# Side-chain edits in a nanobody against an endonuclease

Target endonuclease: MATKKPKLELEKETRERIASFFRSSGYVVQQEVKNPYGRADIIIKEYLPSGELRVHIVEVKRRNDSNSLKESISQLRHYAMHYGSNTKLYFCTSDKSKLSEESKRIMQANPDILYKVF

Starting nanobody (the binder), numbered sequentially along its chain: QVQLQESGGGLVQAGGSLRLSCAASGRTISNYSMGWYRQAPGKERELVATIHPFDLTKYADSVRGRFTIARDNAKNTVYLQMNSLNPEDTAVYYCNAKRSREWGEEGEEYWGQGTQVTVSS

Predicted structure:
Amino acid sequence: MATKKPKLELEKETRERIASFFRSSGYVVQQEVKNPYGRADIIIKEYLPSGELRVHIVEVKRRNDSNSLKESISQLRHYAMHYGSNTKLYFCTSDKSKLSEESKRIMQANPDILYKVF
Amino acid sequence: QVQLQESGGGLVQAGGSLRLSCAASGRTISNYSMGWYRQAPGKERELVATIHPFDLTKYADSVRGRFTIARDNAKNTVYLQMNSLNPEDTAVYYCNAKRSREWGEEGEEYWGQGTQVTVSS
């Protein structure tokens, strides 16, 4: 049986959909930002009722294969070194394919990094 | 397609607490913006709290610091913890689920039937 893969949107398109949604919802959103330790595709800033800042660091990849996951995890962890506690880390993709067994193990080993499909 | 069922309302004394639950069925709510709205007699329905994808939250000024919205994806349920209640919080509370086109192919919005919260002095 032949399996047709749907055409995946470009990383840029997925990044823009995420950024546009949160920006239109009133959050401070930065894209393609660098710090001394790395680069992030998207940063979303959330002010908690206490007034405390929570930073959401998002990496966007077109594919959800193991290489994309490993690259993203490295980028997330390096960028996050600039921040102390109270950050949240996300791998985001428009790839709806089921994760391979290797990719599942990678995500299980990194439970603080949230996997999201958009 | 998504059905929302609120629970947890009731009568409580001023200064007390209540926890509202909104159980969702039909679809998982992880990529929905979930919200609580309330409507007091003679007033228009107003937003109380929202929780967006990535669990980012927003609150109406009147409840900030007293109410907390939270999502439990494993139970497909959203909660509203209401502390330091006062009579002005008396209203029917409604759960709402939205998914805009940025998160999917079509916009979607669903409402629950509401649960009464009454705060006596």
């Amino acid at each position: 049986m032949a399996t047709k893969k749907p055409k995946l949107e470009l990383e840029k398109e997925t990044r823009e959909r995420i950024a546009s949604f949160f920006r239109s919802s009133g959050y401070v959103v930065q894209q393609e930002v660098k710090n001394p330790y790395g680069r992030a595709d998207i940063i979303i800033k959330e002010y908690l009722p206490s007034g405390e800042l929570r930073v959401h660091i998002v990496e966007v990849k077109r594919r959800n294969d193991s290489n994309s996951l490993k690259e993203s995890i490295s980028q997330l962890r390096h960028y996050a070194m600039h921040y102390g506690s109270n950050t949240k880390l996300y791998f985001c993709t428009s790839d709806k394919s089921k994760l391979s067994e290797e990719s599942k193990r990678i995500m299980q080993a990194n439970p603080d990094i949230l996997y999201k499909v958009f | 397609q998504v059905q929302l069922q609120e629970s947890g309302g009731g009568l409580v004394q001023a200064g007390g607490s209540l926890r509202l639950s909104c159980a969702a069925s039909g679809r998982t709510i992880s990529n929905y913006s979930m919200g609580w709205y309330r409507q007091a007699p003679g007033k228009e329905r107003e937003l109380v709290a929202t929780i967006h994808p990535f669990d980012l939250t927003k609150y109406a000024d009147s409840v900030r610091g007293r109410f907390t919205i939270a999502r439990d994806n494993a139970k497909n349920t959203v909660y509203l913890q209401m502390n330091s209640l006062n009579p002005e919080d008396t209203a029917v509370y409604y759960c709402n689920a939205k998914r805009s086109r940025e998160w999917g192919e079509e916009g979607e919005e669903y409402w629950g039937q509401g649960t009464q919260v009454t705060v006596s002095s």

All structures and binding changes described here are computed predictions, not experimental observations.

## 1. Pro53Asp/Arg99Pro

Set against the parent sequence (the best design so far), Pro53Asp/Arg99Pro is a weaker predicted binder. In the parent, Pro53 of CDR2 rests against target Phe21, while Arg99 of CDR3 has no lasting contact. The variant cannot be placed reliably on the target. A charge beside an aromatic ring may be unfavorable, and either edit could reshape its loop.

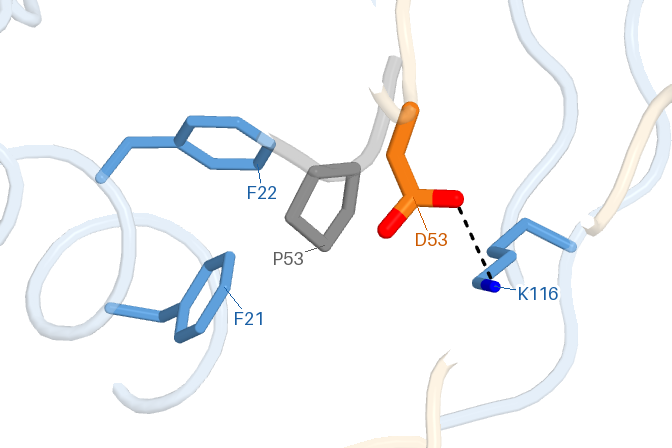
Pro53Asp near target Phe21, Phe22 and Lys116, with the old side chain gray, the new one orange and target residues blue. Throughout, dashed lines are the polar contacts of just the one model drawn; the text goes by what most predictions agree on, which may be fewer bonds.

## 2. Asp55Thr/Glu102Asp

Asp55Thr/Glu102Asp is predicted to make the nanobody a poorer binder. Asp55 of CDR2 only grazes target Glu46, and Glu102 of CDR3 hydrogen-bonds through its backbone to target Arg17. No dependable pose emerges, and these modest side-chain roles do not explain the loss.

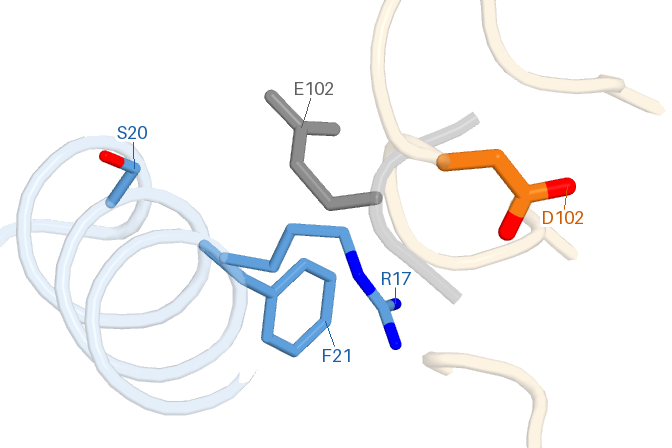
Glu102Asp beside target Arg17, Ser20 and Phe21.

## 3. Pro53Trp/Phe54Met

The modelled interface after Pro53Trp/Phe54Met is less stable. The parent's Phe54, in CDR2, sits in a largely hydrophobic pocket formed by target Phe22, Ile44, Val58, Tyr90, Cys92, Lys116 and Phe118. The variant's pose is uncertain. Flexible methionine may fill the pocket less well than a ring, or tryptophan may crowd target Phe21.

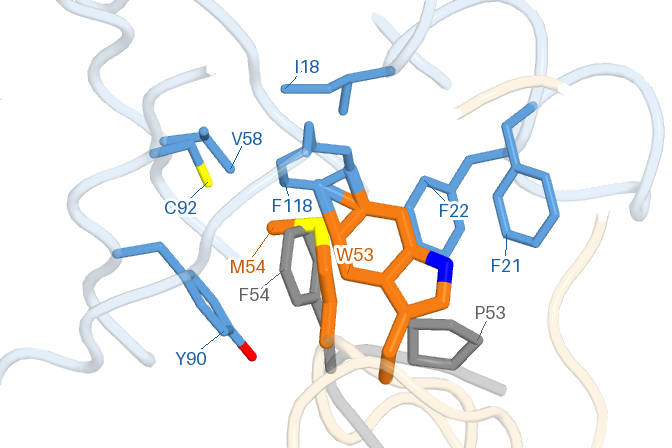
Pro53Trp/Phe54Met among target Phe21, Phe22, Tyr90 and Phe118.

## 4. Lys58Arg/Trp103Ile

Carrying Lys58Arg/Trp103Ile, the nanobody outperforms the parent sequence in predicted binding. In CDR2, Lys58 hydrogen-bonds to the backbone of target Ser25 and lies against Tyr27; Arg58 bonds to the backbone of Gly26 instead. In CDR3, Trp103 covers target Phe21, Phe22 and Phe118, whereas Ile103 only brushes Arg17. Binder His52 also leaves target Phe21. These thinner contacts do not account for the gain. Both edits carry forward.

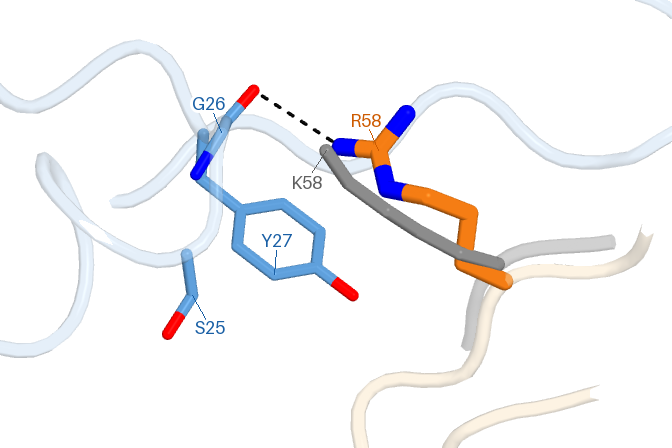
Lys58Arg beside target Ser25, Gly26 and Tyr27.

## 5. Phe54Asp/Thr57Gln

The Phe54Asp/Thr57Gln variant is a far weaker predicted binder than the parent sequence. Phe54 fills the pocket, and neighboring Thr57 makes backbone hydrogen bonds to target Tyr27 and Glu46. No reliable pose remains. The cost of burying a carboxylate among nonpolar side chains is a likely cause, although Gln57 may contribute.

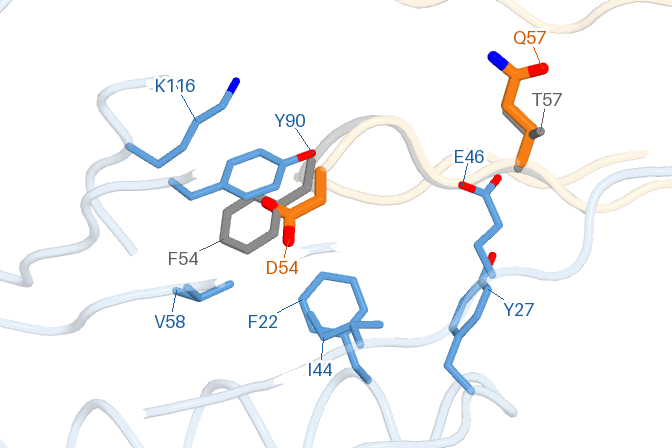
Phe54Asp/Thr57Gln laid onto the earlier design's pose, near target Phe22, Tyr27, Glu46 and Tyr90.

## 6. Phe54Leu/Ser100Asn

Phe54Leu/Ser100Asn is predicted to leave a much poorer binder. The edits replace the pocket's ring and a CDR3 serine that touches target Phe21, and the complex is no longer well defined. Leucine is nonpolar but lacks a flat aromatic face, so hydrophobicity alone may not satisfy the pocket. The effect of Asn100 cannot be separated.

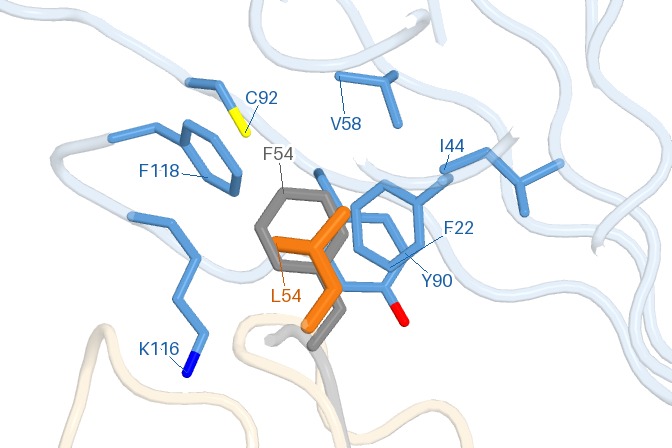
Phe54Leu among target Phe22, Val58, Tyr90 and Phe118.

## 7. Phe54Trp/Glu102Asp

After Phe54Trp/Glu102Asp, the computed interface is more stable. Trp54 keeps the pocket contacts with target Phe22, Tyr90, Cys92, Lys116 and Phe118, and reaches Val58 in place of Ile44. Glu102 skims target Arg17 and Ser20; Asp102 skims only Arg17. Binder Leu56 gains a backbone hydrogen bond to target Tyr27, which binder Arg58 now also touches. The larger ring plausibly fills the pocket better, though it is not tested alone. Both edits are kept.

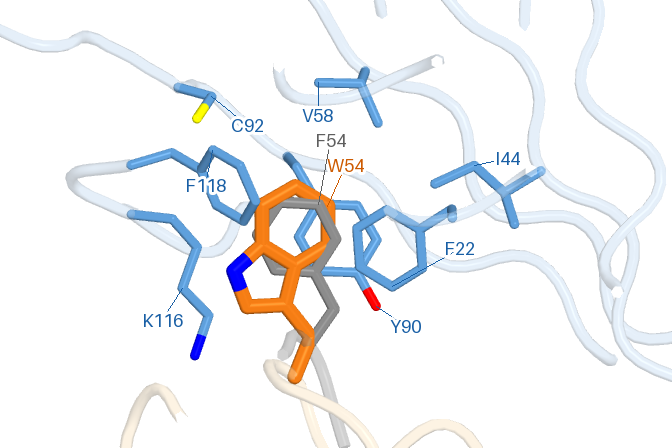
Phe54Trp among target Phe22, Val58, Tyr90 and Phe118.

## 8. Trp54Leu/Asp102Phe

With Trp54Leu/Asp102Phe, predicted binding falls far below that of the parent sequence. The variant has no trustworthy pose. Asp102 has only a marginal contact with target Arg17, whereas Trp54 fills the pocket. This second loss with Leu54 points toward a need for an aromatic ring.

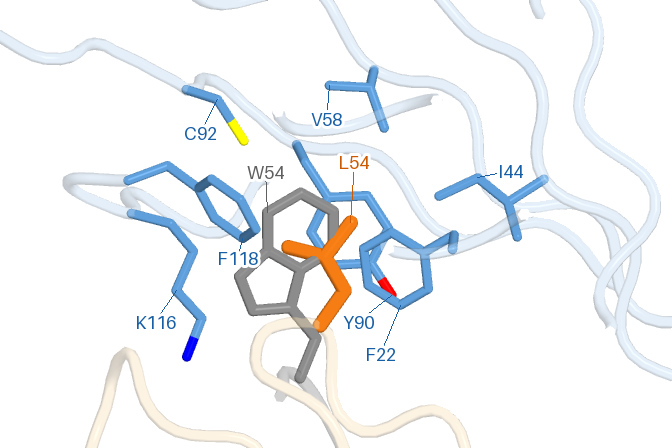
Trp54Leu among target Phe22, Val58, Tyr90 and Phe118.

## 9. Leu56Glu/Asp102Glu

The Leu56Glu/Asp102Glu variant is expected to bind far more weakly than the parent sequence. Leu56 of CDR2 nestles against target Phe22, Tyr27, Glu46 and His56, and the variant cannot be positioned with confidence. Glu56 would bring negative charge into an aromatic patch beside target Glu46. That seems the likelier cause, since earlier parents accommodate Glu102.

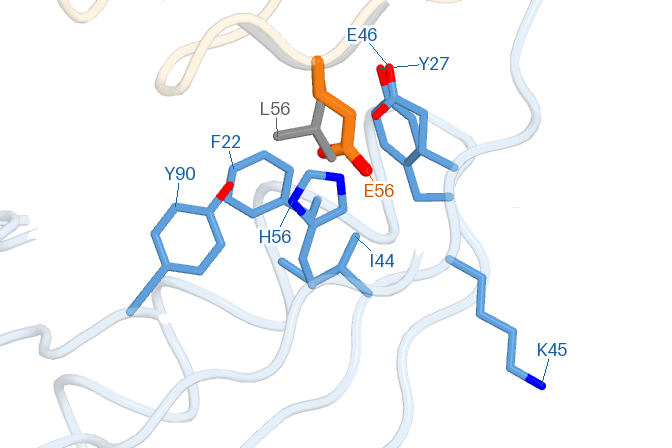
Leu56Glu laid onto the earlier design's pose, near target Phe22, Tyr27, Glu46 and His56.

## 10. Asp55Asn/Leu56Phe

Asp55Asn/Leu56Phe is predicted to yield a much poorer binder. Phe56 keeps leucine's packing partners and adds target Ile44, but lacks its backbone bond to Tyr27. Asn55 loses the faint contact with target Glu46, and binder Thr57 loses its hydrogen bonds to that residue. The lost bonds may cost something, or Asp55 may help shape the loop; this pair cannot tell which.

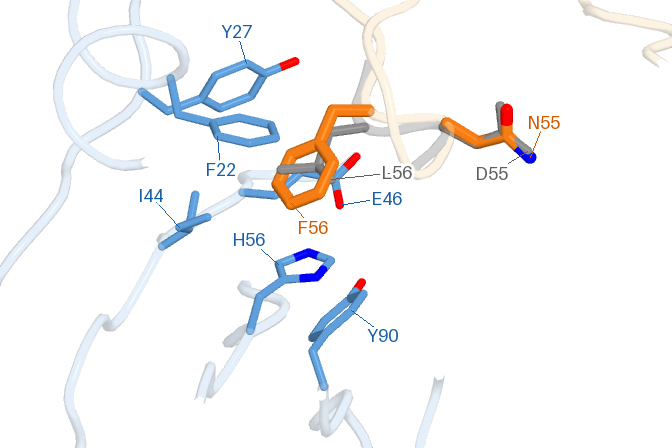
Asp55Asn/Leu56Phe near target Phe22, Tyr27, Ile44 and Glu46.

## 11. Asp55Tyr/Leu56Tyr

The modelled interface after Asp55Tyr/Leu56Tyr is far less stable. No convincing pose is found. Adjacent tyrosines may overcrowd the area around target Glu46, and a hydroxyl may be poorly accommodated in the patch that Leu56 occupies.

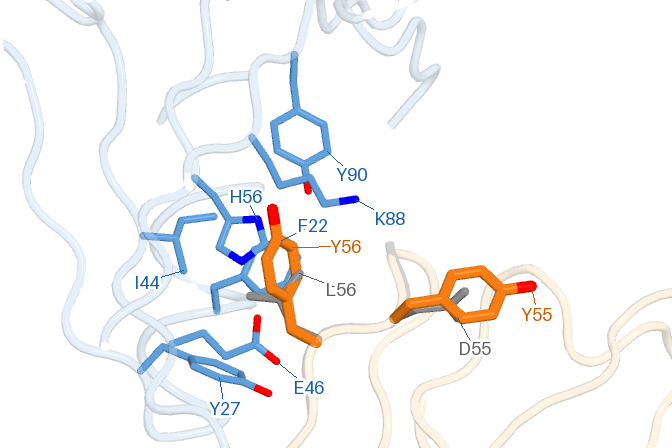
Asp55Tyr/Leu56Tyr laid onto the earlier design's pose, near target Tyr27, Glu46, His56 and Lys88.

## 12. Asp55His/Tyr59Leu

Bearing Asp55His/Tyr59Leu, the nanobody greatly underperforms the parent sequence in predicted binding. His55 grazes target Glu46 as aspartate does, and Leu59 in CDR2 meets target Pro49 as tyrosine does. The contacts offer no explanation. Every variant replacing Asp55 has lost ground, however, which hints at a structural role.

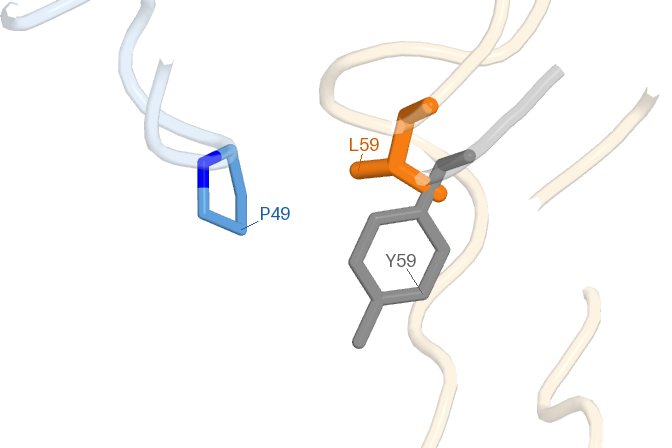
Tyr59Leu beside target Pro49.

## 13. Trp54Phe/Arg58Lys

The Trp54Phe/Arg58Lys variant is a weaker predicted binder than the parent sequence. Phe54 retains tryptophan's partners, adding target Ile44 and a backbone bond to Tyr90. Lys58 bonds to the backbone of target Ser25 as well as Gly26, but no longer packs against Gly26. Binder Leu56 and Thr57 both lose backbone bonds to target Tyr27. The smaller ring may seat the loop less favorably, despite touching more residues.

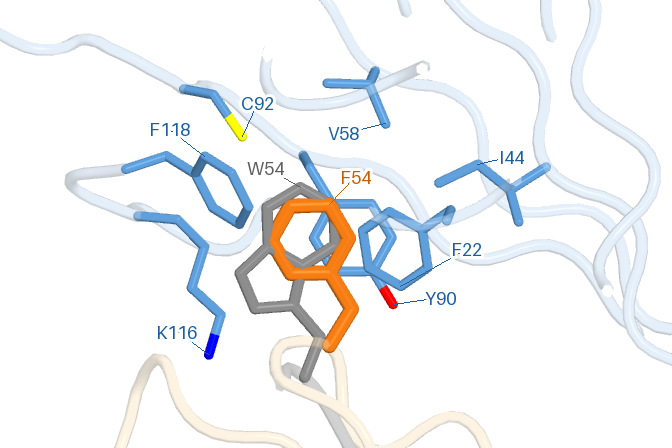
Trp54Phe among target Phe22, Ile44, Tyr90 and Phe118.

## 14. Arg58Lys/Arg101Glu

Arg58Lys/Arg101Glu is predicted to give a better binder. Lys58 preserves arginine's hydrogen bond to target Gly26 and its contact with Tyr27, losing only the packing against Gly26. Neither Arg101 nor Glu101, in CDR3, holds a steady contact. The charge reversal might suit this lysine-rich target at longer range, but direct contacts do not explain the gain. Since Lys58 is tolerated here, the preceding loss more probably reflects Phe54. Both edits carry forward.

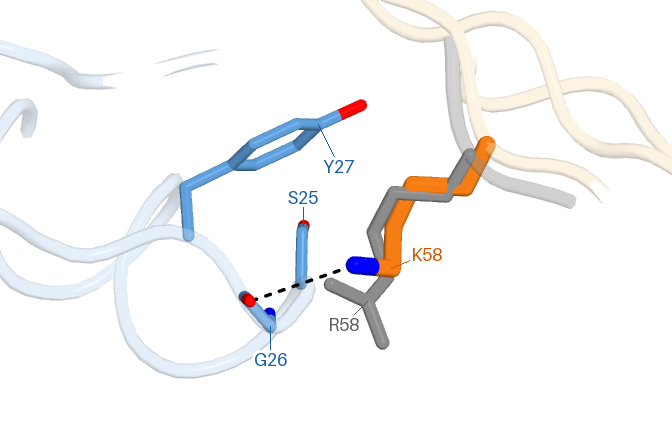
Arg58Lys beside target Ser25, Gly26 and Tyr27.

## 15. Ser33Leu/Glu101Ser

After Ser33Leu/Glu101Ser, the computed interface is much less stable. Ser33 of CDR1 brushes target Phe21, whereas Leu33 brushes Ser25. Ser101 makes slight contact with target Phe21, and binder His52 gains packing against Phe21 and Phe22. These additions do not explain the loss, which might arise from leucine's bulk or the missing negative charge.

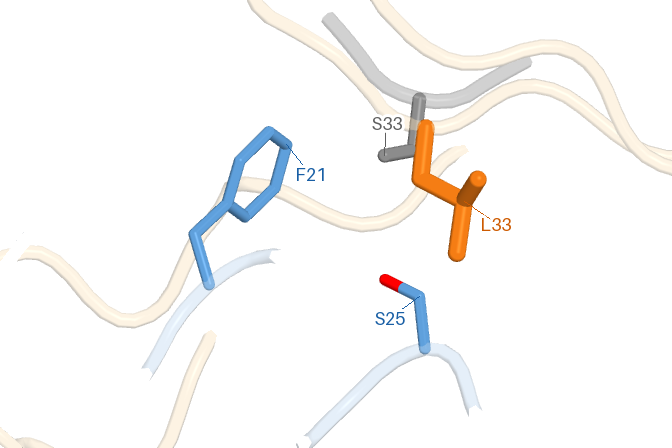
Ser33Leu near target Phe21 and Ser25.

## 16. Leu56Phe/Ile103Trp

With Leu56Phe/Ile103Trp, the nanobody surpasses the parent sequence in predicted binding. Phe56 again adds target Ile44 to leucine's partners, while Trp103 trades isoleucine's contact with target Arg17 for aromatic packing against Phe21 and Phe118. Binder Asp102 gains hydrogen bonds to target Arg17 and Ser20, and binder Lys58 settles against target Gly26. Broader aromatic coverage plausibly helps.

The backbone bond from binder position 56 to target Tyr27 and the bonds from Thr57 to target Glu46 disappear, as in variant 10. Their loss is therefore tolerable here, which casts suspicion on Asn55 in that variant. Both edits are kept.

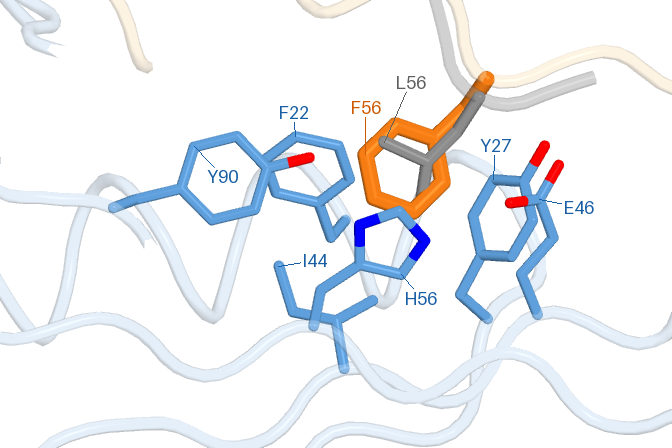
Leu56Phe among target Phe22, Tyr27, Ile44, Glu46 and His56.

## What the target favors

Variant 16 is the best design overall, with a confidently modelled interface and far better predicted binding than the start. Its net edits are Phe54Trp/Leu56Phe/Arg101Glu/Glu102Asp.

Final sequence: QVQLQESGGGLVQAGGSLRLSCAASGRTISNYSMGWYRQAPGKERELVATIHPWDFTKYADSVRGRFTIARDNAKNTVYLQMNSLNPEDTAVYYCNAKRSEDWGEEGEEYWGQGTQVTVSS

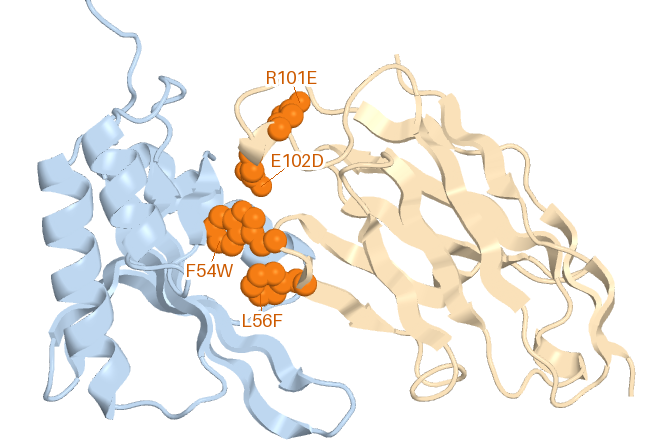
The final complex, with the target pale blue, the binder pale orange and side chains that differ from the start as orange spheres.

The predictions favor an interface centered on CDR2. Binder position 54 calls for a large aromatic side chain, preferably tryptophan, in the pocket lined by target Phe22, Tyr90 and Phe118. Position 56 suits a nonpolar residue, phenylalanine or leucine, against target Phe22 and Tyr27. Lysine or arginine at 58 donates a hydrogen bond to the backbone of the target's Gly26 loop.

CDR3 adds Trp103 against target Phe21 and Phe118, although isoleucine is also tolerated. In the final model, binder Asp102 bonds to target Arg17, Ser20 and Phe21, and the unedited Glu105 forms a salt bridge with target Lys96. Glutamate at 101 appears favorable without a direct contact.

The predictions disfavor nonaromatic residues at binder position 54, glutamate or tyrosine at 56, and replacement of Pro53 or Asp55. Because every edit comes with a partner, each of these preferences remains an inference.